Shaping a minibinder against ketosteroid isomerase

The target is a ketosteroid isomerase from Actinomycetes. Its site is mostly a face of beta strands, mixing hydrophobic and charged side chains, with loops at the edges. The binder has 63 residues and meets it with two helices and their adjoining loops.

Target sequence: MIDFDPLASIQRFYDAENEFVRAEPSDRDISVMLKELDPDVVVHVPDSLPHGGTWRGHEGFEKLFDVVTERWQEFEVVYNDAKWHQIDDRRVLTEGRLRAVLRVNGLHVDMPVVSIFTFTSRGLSHLDHFYKDTAAIVFPAT

Starting binder: SSNYSRLEQLEGGLRILQELAKEAKESGEPSPAGFSAADFEAAIESVEMLIAEQERAEREAAQ

Here is the predicted structure of the unmutated complex.
Amino acid sequence: MIDFDPLASIQRFYDAENEFVRAEPSDRDISVMLKELDPDVVVHVPDSLPHGGTWRGHEGFEKLFDVVTERWQEFEVVYNDAKWHQIDDRRVLTEGRLRAVLRVNGLHVDMPVVSIFTFTSRGLSHLDHFYKDTAAIVFPAT
Amino acid sequence: SSNYSRLEQLEGGLRILQELAKEAKESGEPSPAGFSAADFEAAIESVEMLIAEQERAEREAAQ
């Protein structure tokens, strides 16, 4: 059996995400993030957010990050001080923080986010994000 | 360990959140990551809502 380390996988995933969103559009390479993802991955983002929805598979994940880079000028999940809670050998809950800037109005976001990671032998298979204050992100009356 | 159903994915997270909310409430201090008891309670409410929605969907699919 190959020893699998969910925390190391999460760290590589978020390092790759940060590198991706910081890169110029022509230099972006989603494949580094995809390496951590089960081909049948499902990512749930609250529908009220600019990048909200249920994003399925590697193709869905690519579309998710097209939307992320379109709607957000900056988008980083910060894990320097994050607390990680292993539920079992394949499930992790994280206390993280979103630091981001909305492109449309320059709104700075800095809020707690809880995330539930579920892994298979092929990588991250499910990701649920629960942001503390989605109302601070949602545009009034739009 | 086996593959997790959607409910199992959510329930595992819920149990940890409930413990974290209790710890933050008892200490009166935010977690090291800056989460207050209220922050954990908001996440609990969201997870509970998704669990209820999933349970309803599974009942409807079984009809």

All structures and outcomes here are computed, so each change in binding is a prediction rather than a measurement. Each step mutates the template, meaning the best design so far. Mutations are always in the binder, and residues numbered above 63 always belong to the target.

1. What does Y4R+S46D do to binding? It is predicted to impair it severely. Tyr4, in the binder's opening loop, hydrogen bonds to the target's Asp88 and lies against Arg90, Arg91 and Thr118, while Ser46 in the second helix touches Phe130. The variant has no reliable pose, but a positive charge beside two arginines and a negative one against an aromatic ring are both plausible liabilities.

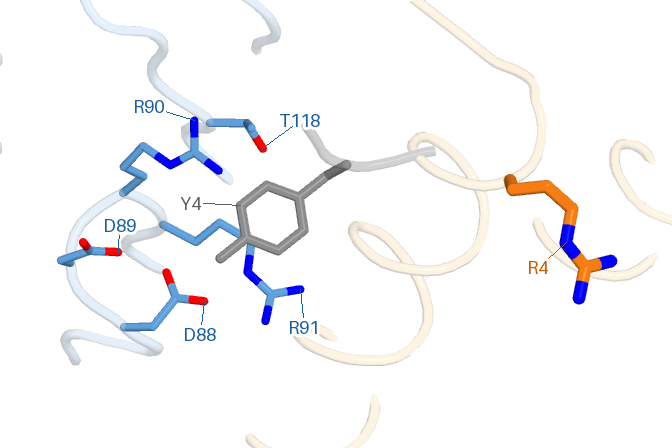
Y4R near the target's Asp88, Arg90 and Arg91, overlaid on the template's pose, with the old side chain gray, the new one orange and target residues blue, as in all close-ups. Only one of the repeated predictions is pictured each time, with dashes for its possible hydrogen bonds; only those that persist from model to model count as bonds in the text.

2. Would the binder bind better or worse after Y4Q+G12N? Much worse, by prediction. Glutamine avoids the added charge but still removes the ring of Tyr4. Gly12, in the first helix, only grazes the target's Ile87 and Arg91, and asparagine may crowd that gap. No dependable complex emerges to tell these explanations apart.

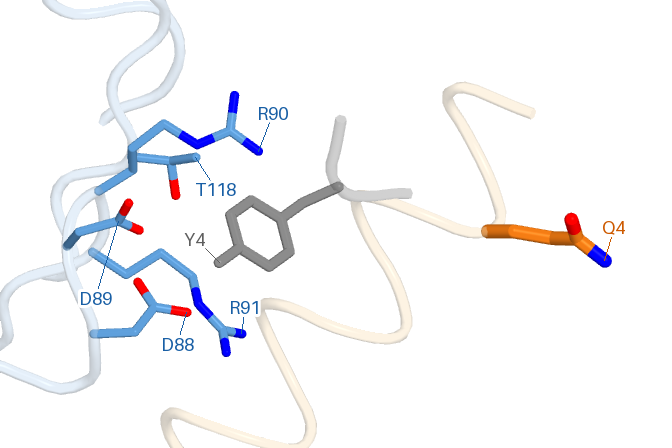
Y4Q overlaid on the template's pose, near the target's Asp88, Arg90 and Arg91.

3. Suppose L10V+F35L is introduced: what happens? Binding would probably weaken sharply, and the model cannot place the binder with confidence. Phe35, in the loop between the helices, covers the target's Glu95, Pro112, Val113 and Val114, and leucine offers less surface. Leu10 hardly reaches Asp128, but valine is a poorer helix former and could unsettle the first helix.

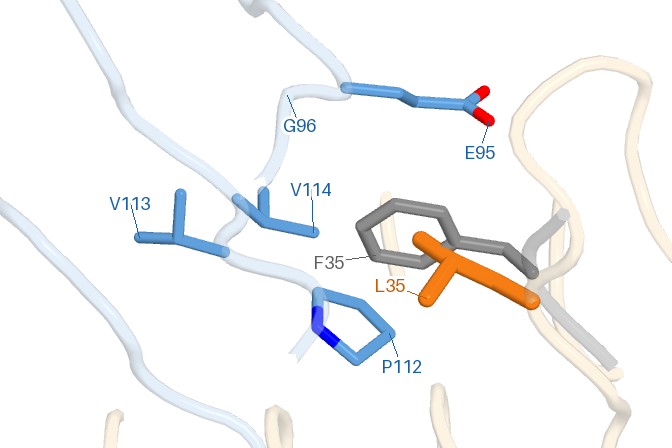
F35L beside the target's Glu95, Pro112, Val113 and Val114.

4. How should Q9T+F35L fare against the template? Binding is likely improved. Gln9, in the first helix, touches the target's Thr118 and hydrogen bonds to His126, whereas the shorter Thr9 packs and hydrogen bonds with Arg91. Leu35 keeps Glu95 and Pro112 but lets go of both valines. Elsewhere, the binder's Arg6 moves from the target's His44 to His126, Asp39 gains Pro112, and the hydrogen bonds from Tyr4 to Asp88 and Glu8 to Arg91 disappear. Since F35L also appears in step 3, either L10V does the harm there or Thr9 compensates here. Both mutations enter the template.

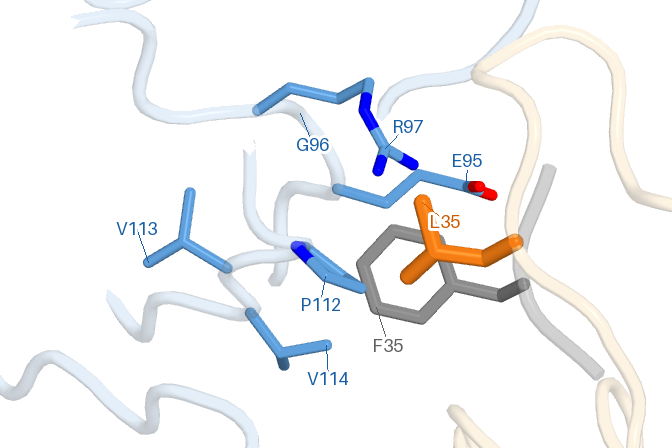
F35L with the target's Glu95, Arg97 and Pro112.

5. Which binds more tightly, the I16E+D39Y variant or the template? The template is predicted to, by a wide margin. Ile16, in the first helix, rests on the target's His85 and Ile87, where a partly buried glutamate would be costly. Asp39, in the second helix, forms a salt bridge with Lys132 that tyrosine cannot. Either change could explain why the variant finds no convincing pose.

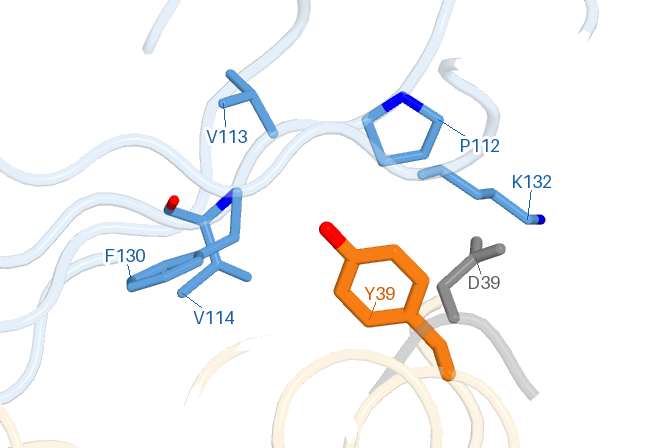
D39Y near the target's Pro112, Phe130 and Lys132.

6. What would you expect from E8R+F40M? Expect much weaker binding. Glu8 in the first helix just brushes the target's Arg91, and Arg8 brings a like charge close to it. Phe40 in the second helix lies against Glu95, but Met40 makes no lasting contact. The binder also shifts: Ile16 loses Ile87 and Tyr4 loses Arg90, among other changes. New contacts, such as Leu10 with Phe130, apparently do not offset the repulsion and lost packing.

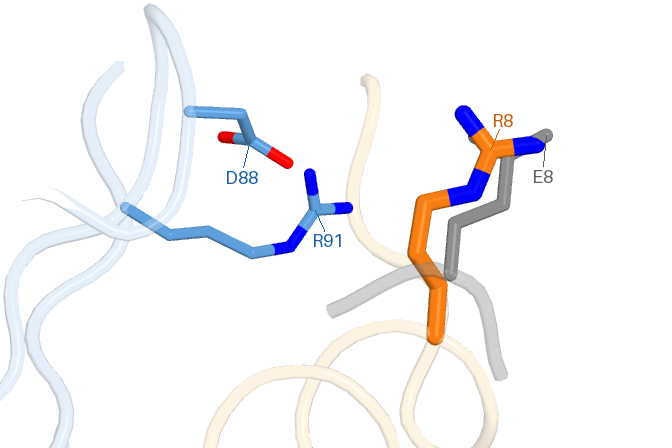
E8R beside the target's Asp88 and Arg91.

7. What is the effect of G12V+L35Q? A large predicted loss, with no trustworthy pose. Gly12 sits at the edge of the target's Ile87, and a branched valine may fit neither the gap nor the helix. Glutamine puts a polar amide where Leu35 lies against Pro112 and Glu95, probably a poor exchange for a hydrophobic contact.

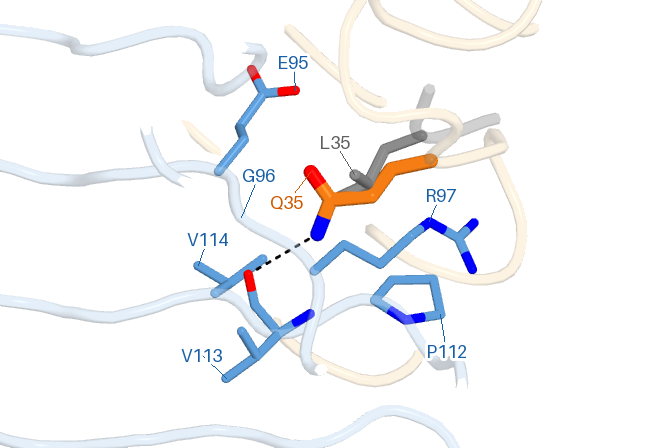
L35Q near the target's Glu95, Pro112 and Val114.

8. Is binding better or worse after Y4F+F40P? Far worse, apparently, and the predicted placement is uncertain. Phenylalanine keeps the ring that lies against the target's Arg90, Arg91 and Thr118, dropping only a hydroxyl that no longer bonds to Asp88. Proline is the likelier culprit, since it removes the ring of Phe40 from Glu95 and can distort the second helix.

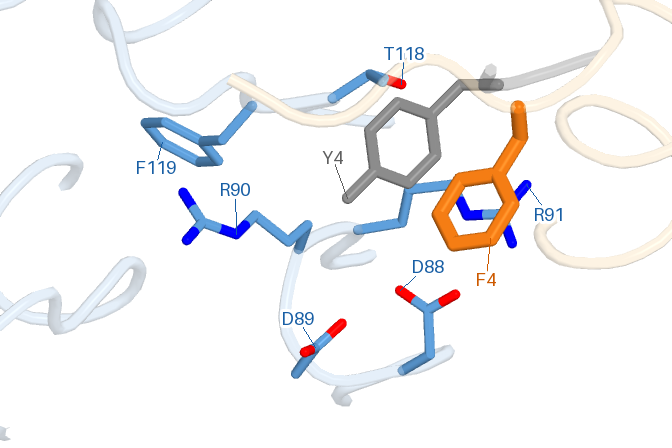
Y4F overlaid on the template's pose, near the target's Arg90, Arg91 and Thr118.

9. If E23K+P32E+S46G is introduced, what happens to binding? It would likely improve. Pro32, in the connecting loop, has no stable contact with the target, whereas Glu32 packs against Lys83 and forms a salt bridge with it. Position 23 stays clear of the target as either residue, and Gly46 gives up most of the contact Ser46 makes with Phe130. The new charge pair is the most visible explanation, though it is not tested alone. All three mutations carry forward.

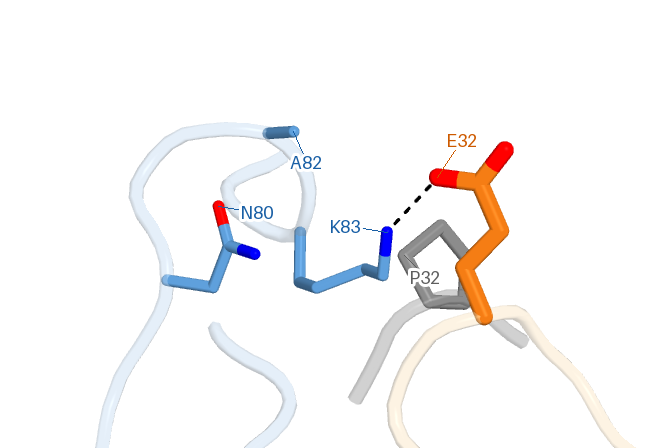
P32E with the target's Asn80, Ala82 and Lys83.

10. What is the outlook for I16Q+A38P relative to the template? Binding is likely to be badly impaired, and no firm pose is found. Ile16 now covers the target's His85, Ile87 and Leu93, a largely nonpolar patch that should suit glutamine poorly. Ala38 only skims Lys132, but a proline there could disturb the second helix right beside Asp39 and its salt bridge.

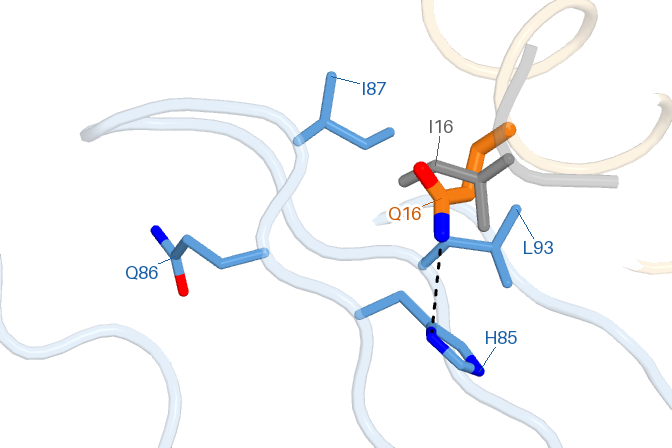
I16Q near the target's His85, Ile87 and Leu93.

11. Between E32D+A33K+A43S and the template, which holds the target more tightly? The template, by far, in the prediction. Asp32 keeps the charge of Glu32 but has less reach toward the target's Lys83. Ala33 nestles against Lys83 and Glu95, so lysine adds bulk and a possible repulsion. Ser43 makes a small hydrophobic contact with Val114 polar. Without a credible pose, the blame cannot be divided.

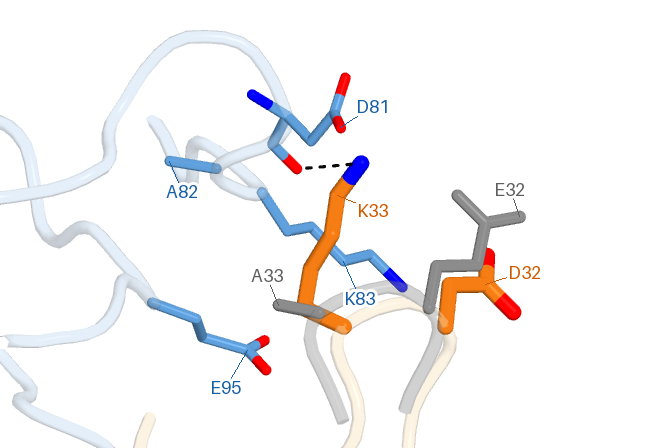
A33K and E32D near the target's Lys83 and Glu95.

12. What should we expect if D39H+F40Y+L50P is applied? Much weaker binding, probably. His39 still touches the target's Pro112 but loses the salt bridge to Lys132, while Tyr40 stays on Glu95 as phenylalanine does. Pro50 keeps Phe130, loses Asp128 and may bend the second helix. The binder's Tyr4 and Thr9 find new partners, but the links from Ser31 to Glu95 and Glu32 to Lys83 break, suggesting a disturbance across the interface.

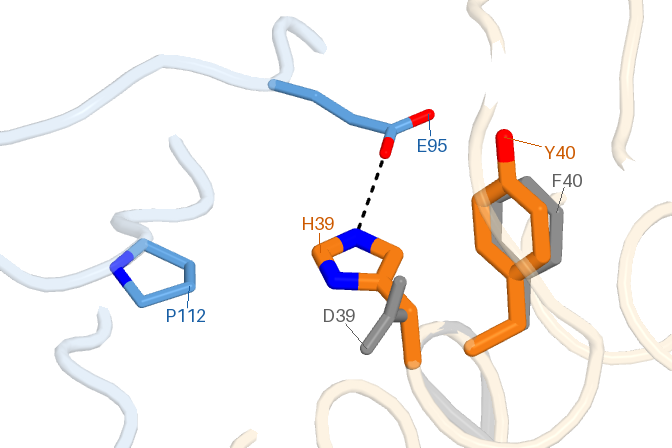
D39H and F40Y by the target's Glu95 and Pro112, with the template overlaid on the variant's pose.

13. And what does T9E+A33F do? It is predicted to impair binding heavily, leaving no reliable pose. Glutamate might seem a natural partner for the target's Arg91, but it replaces the compact Thr9, which already packs and hydrogen bonds there. Phenylalanine is probably too large for the place Ala33 occupies against Lys83 and Glu95.

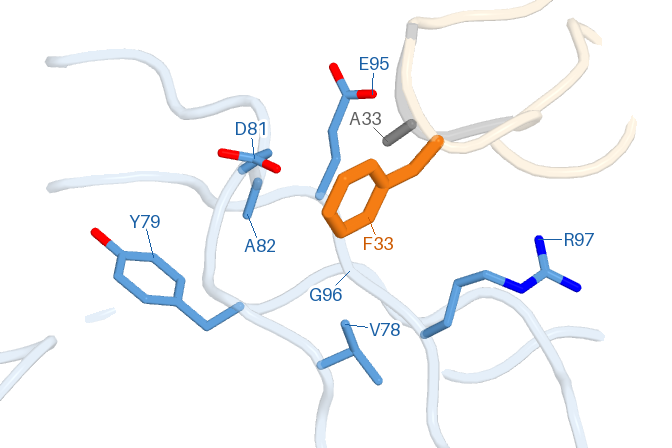
A33F near the target's Ala82, Glu95 and Arg97.

14. With E8H+S31I, does the binder hold the target more tightly or less? Less tightly, the model suggests. His8 loses the faint contact Glu8 has with the target's Arg91, along with the complementary charge. In the connecting loop, Ser31 hydrogen bonds to Glu95, which an isoleucine side chain cannot do. Ile31 makes a backbone hydrogen bond to Lys83 instead, apparently too little to compensate.

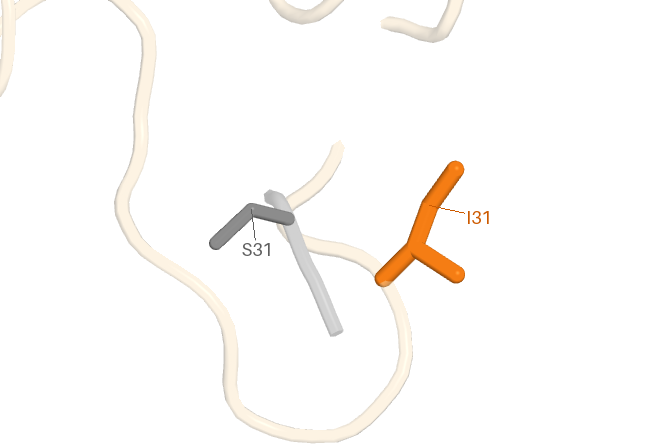
S31I with the template overlaid on the variant's pose, and no target residue near enough to draw.

15. Suppose the binder takes on L10V+E32K: what follows? Binding would probably fall steeply, with no well-defined complex. Lys32 replaces the salt bridge to the target's Lys83 with a likely repulsion. Leu10 only fringes Ile116 and Asp128, but this is the second large drop involving valine there, so the charge reversal may not be solely responsible.

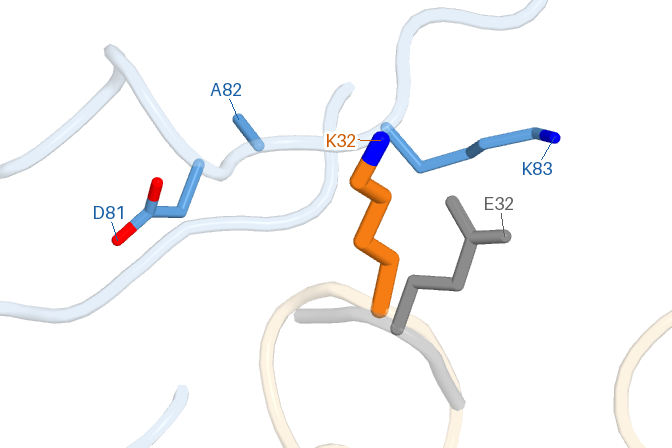
E32K near the target's Asp81, Ala82 and Lys83.

16. Where does Y4M+G13A stand relative to the template? Binding is likely improved. Tyr4 by now packs only against the target's Arg91, while the flexible, uncharged Met4 lies against both Asp88 and Arg91 and adds a backbone hydrogen bond to Arg91. Gly13 sits loosely over Ile87, Leu93 and Ile116; alanine's methyl group packs onto Ile116 and should also steady the first helix. Either or both may account for the gain, and both join the template.

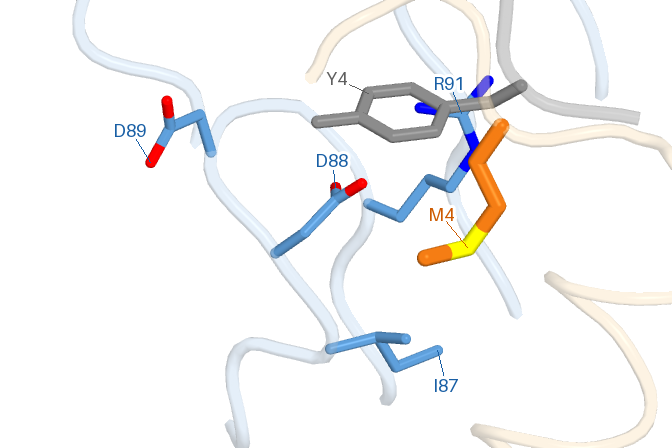
Y4M with the target's Ile87, Asp88 and Arg91.

17. Which is the tighter binder, T9E+A13L or the template? The template is predicted to be much tighter, and the variant has no secure pose. Glutamate again displaces the threonine that bonds to the target's Arg91. Leucine may overfill the space where Ala13 meets Ile116. Both tests of T9E also enlarge an alanine, so its own cost remains uncertain.

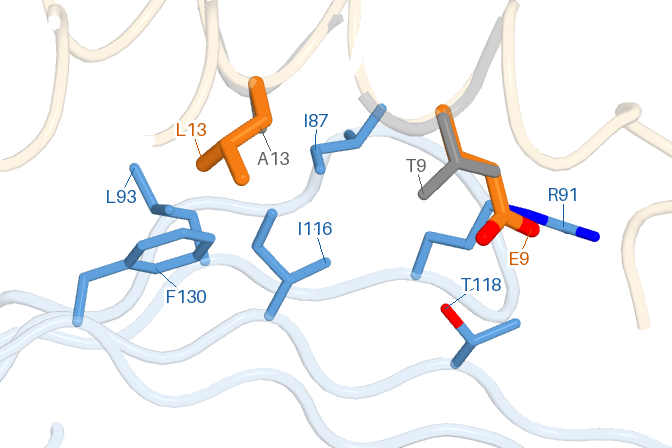
A13L and T9E overlaid on the template's pose, near the target's Arg91, Leu93 and Ile116.

18. What would you expect of N3M+E32N? Weaker binding, most likely. Asn3, in the opening loop, has only a marginal contact with the target's Arg91, and Met3 has no consistent one. The shorter, neutral Asn32 scarcely reaches Lys83 and cannot form the salt bridge of Glu32, which is the more probable source of the loss.

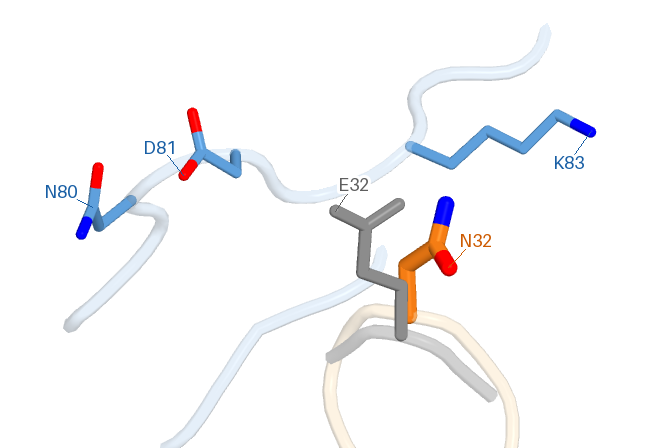
E32N near the target's Asn80, Asp81 and Lys83.

The best design is the one from step 16, carrying Y4M+Q9T+G13A+E23K+P32E+F35L+S46G. It has a confidently modelled interface and is predicted to bind far better than the starting binder.

Final binder: SSNMSRLETLEGALRILQELAKKAKESGEPSEAGLSAADFEAAIEGVEMLIAEQERAEREAAQ

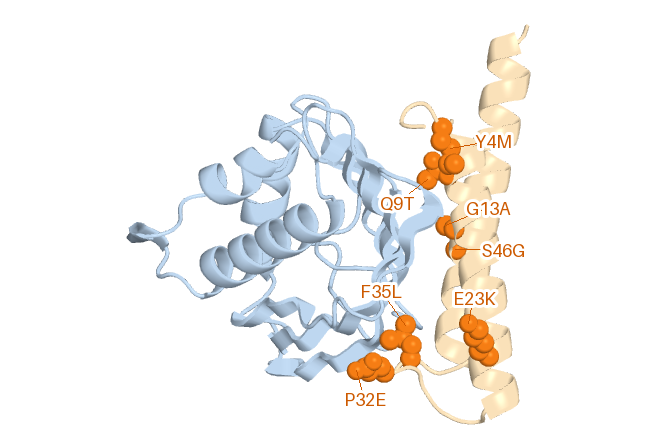
The final complex, with the target pale blue, the binder pale orange and the side chains that differ from the start as orange spheres.

What does this target want from a binder? Across the strands, the predictions favor hydrophobic side chains of the right size. The binder's Ile16, Leu17 and Leu20 cover the target's His85, Ile87, Leu93 and Val114. Small alanines at 13 and 43 meet Ile116 and Val114, while Val47 and Leu50 rest on Phe130. Leu35 and Phe40 lie against Glu95, with Leu35 also reaching Pro112.

Around the rim, the predictions favor complementary charges: the binder's Glu32 for Lys83, Asp39 for Lys132 and Arg6 for Asp128. Short hydroxyl side chains supply hydrogen bonds, Thr9 to Arg91 and Ser31 to Glu95, and the uncharged Met4 fits beside Asp88 and Arg91.

The predictions argue against positive charges near the target's Arg91 or Lys83, polar residues at binder positions 16 and 35, added bulk at 12 and 33 or beyond alanine at 13, valine at 10, and proline in the second helix. Because every step changes several residues at once, these are inferences from combinations, and none has been confirmed by experiment.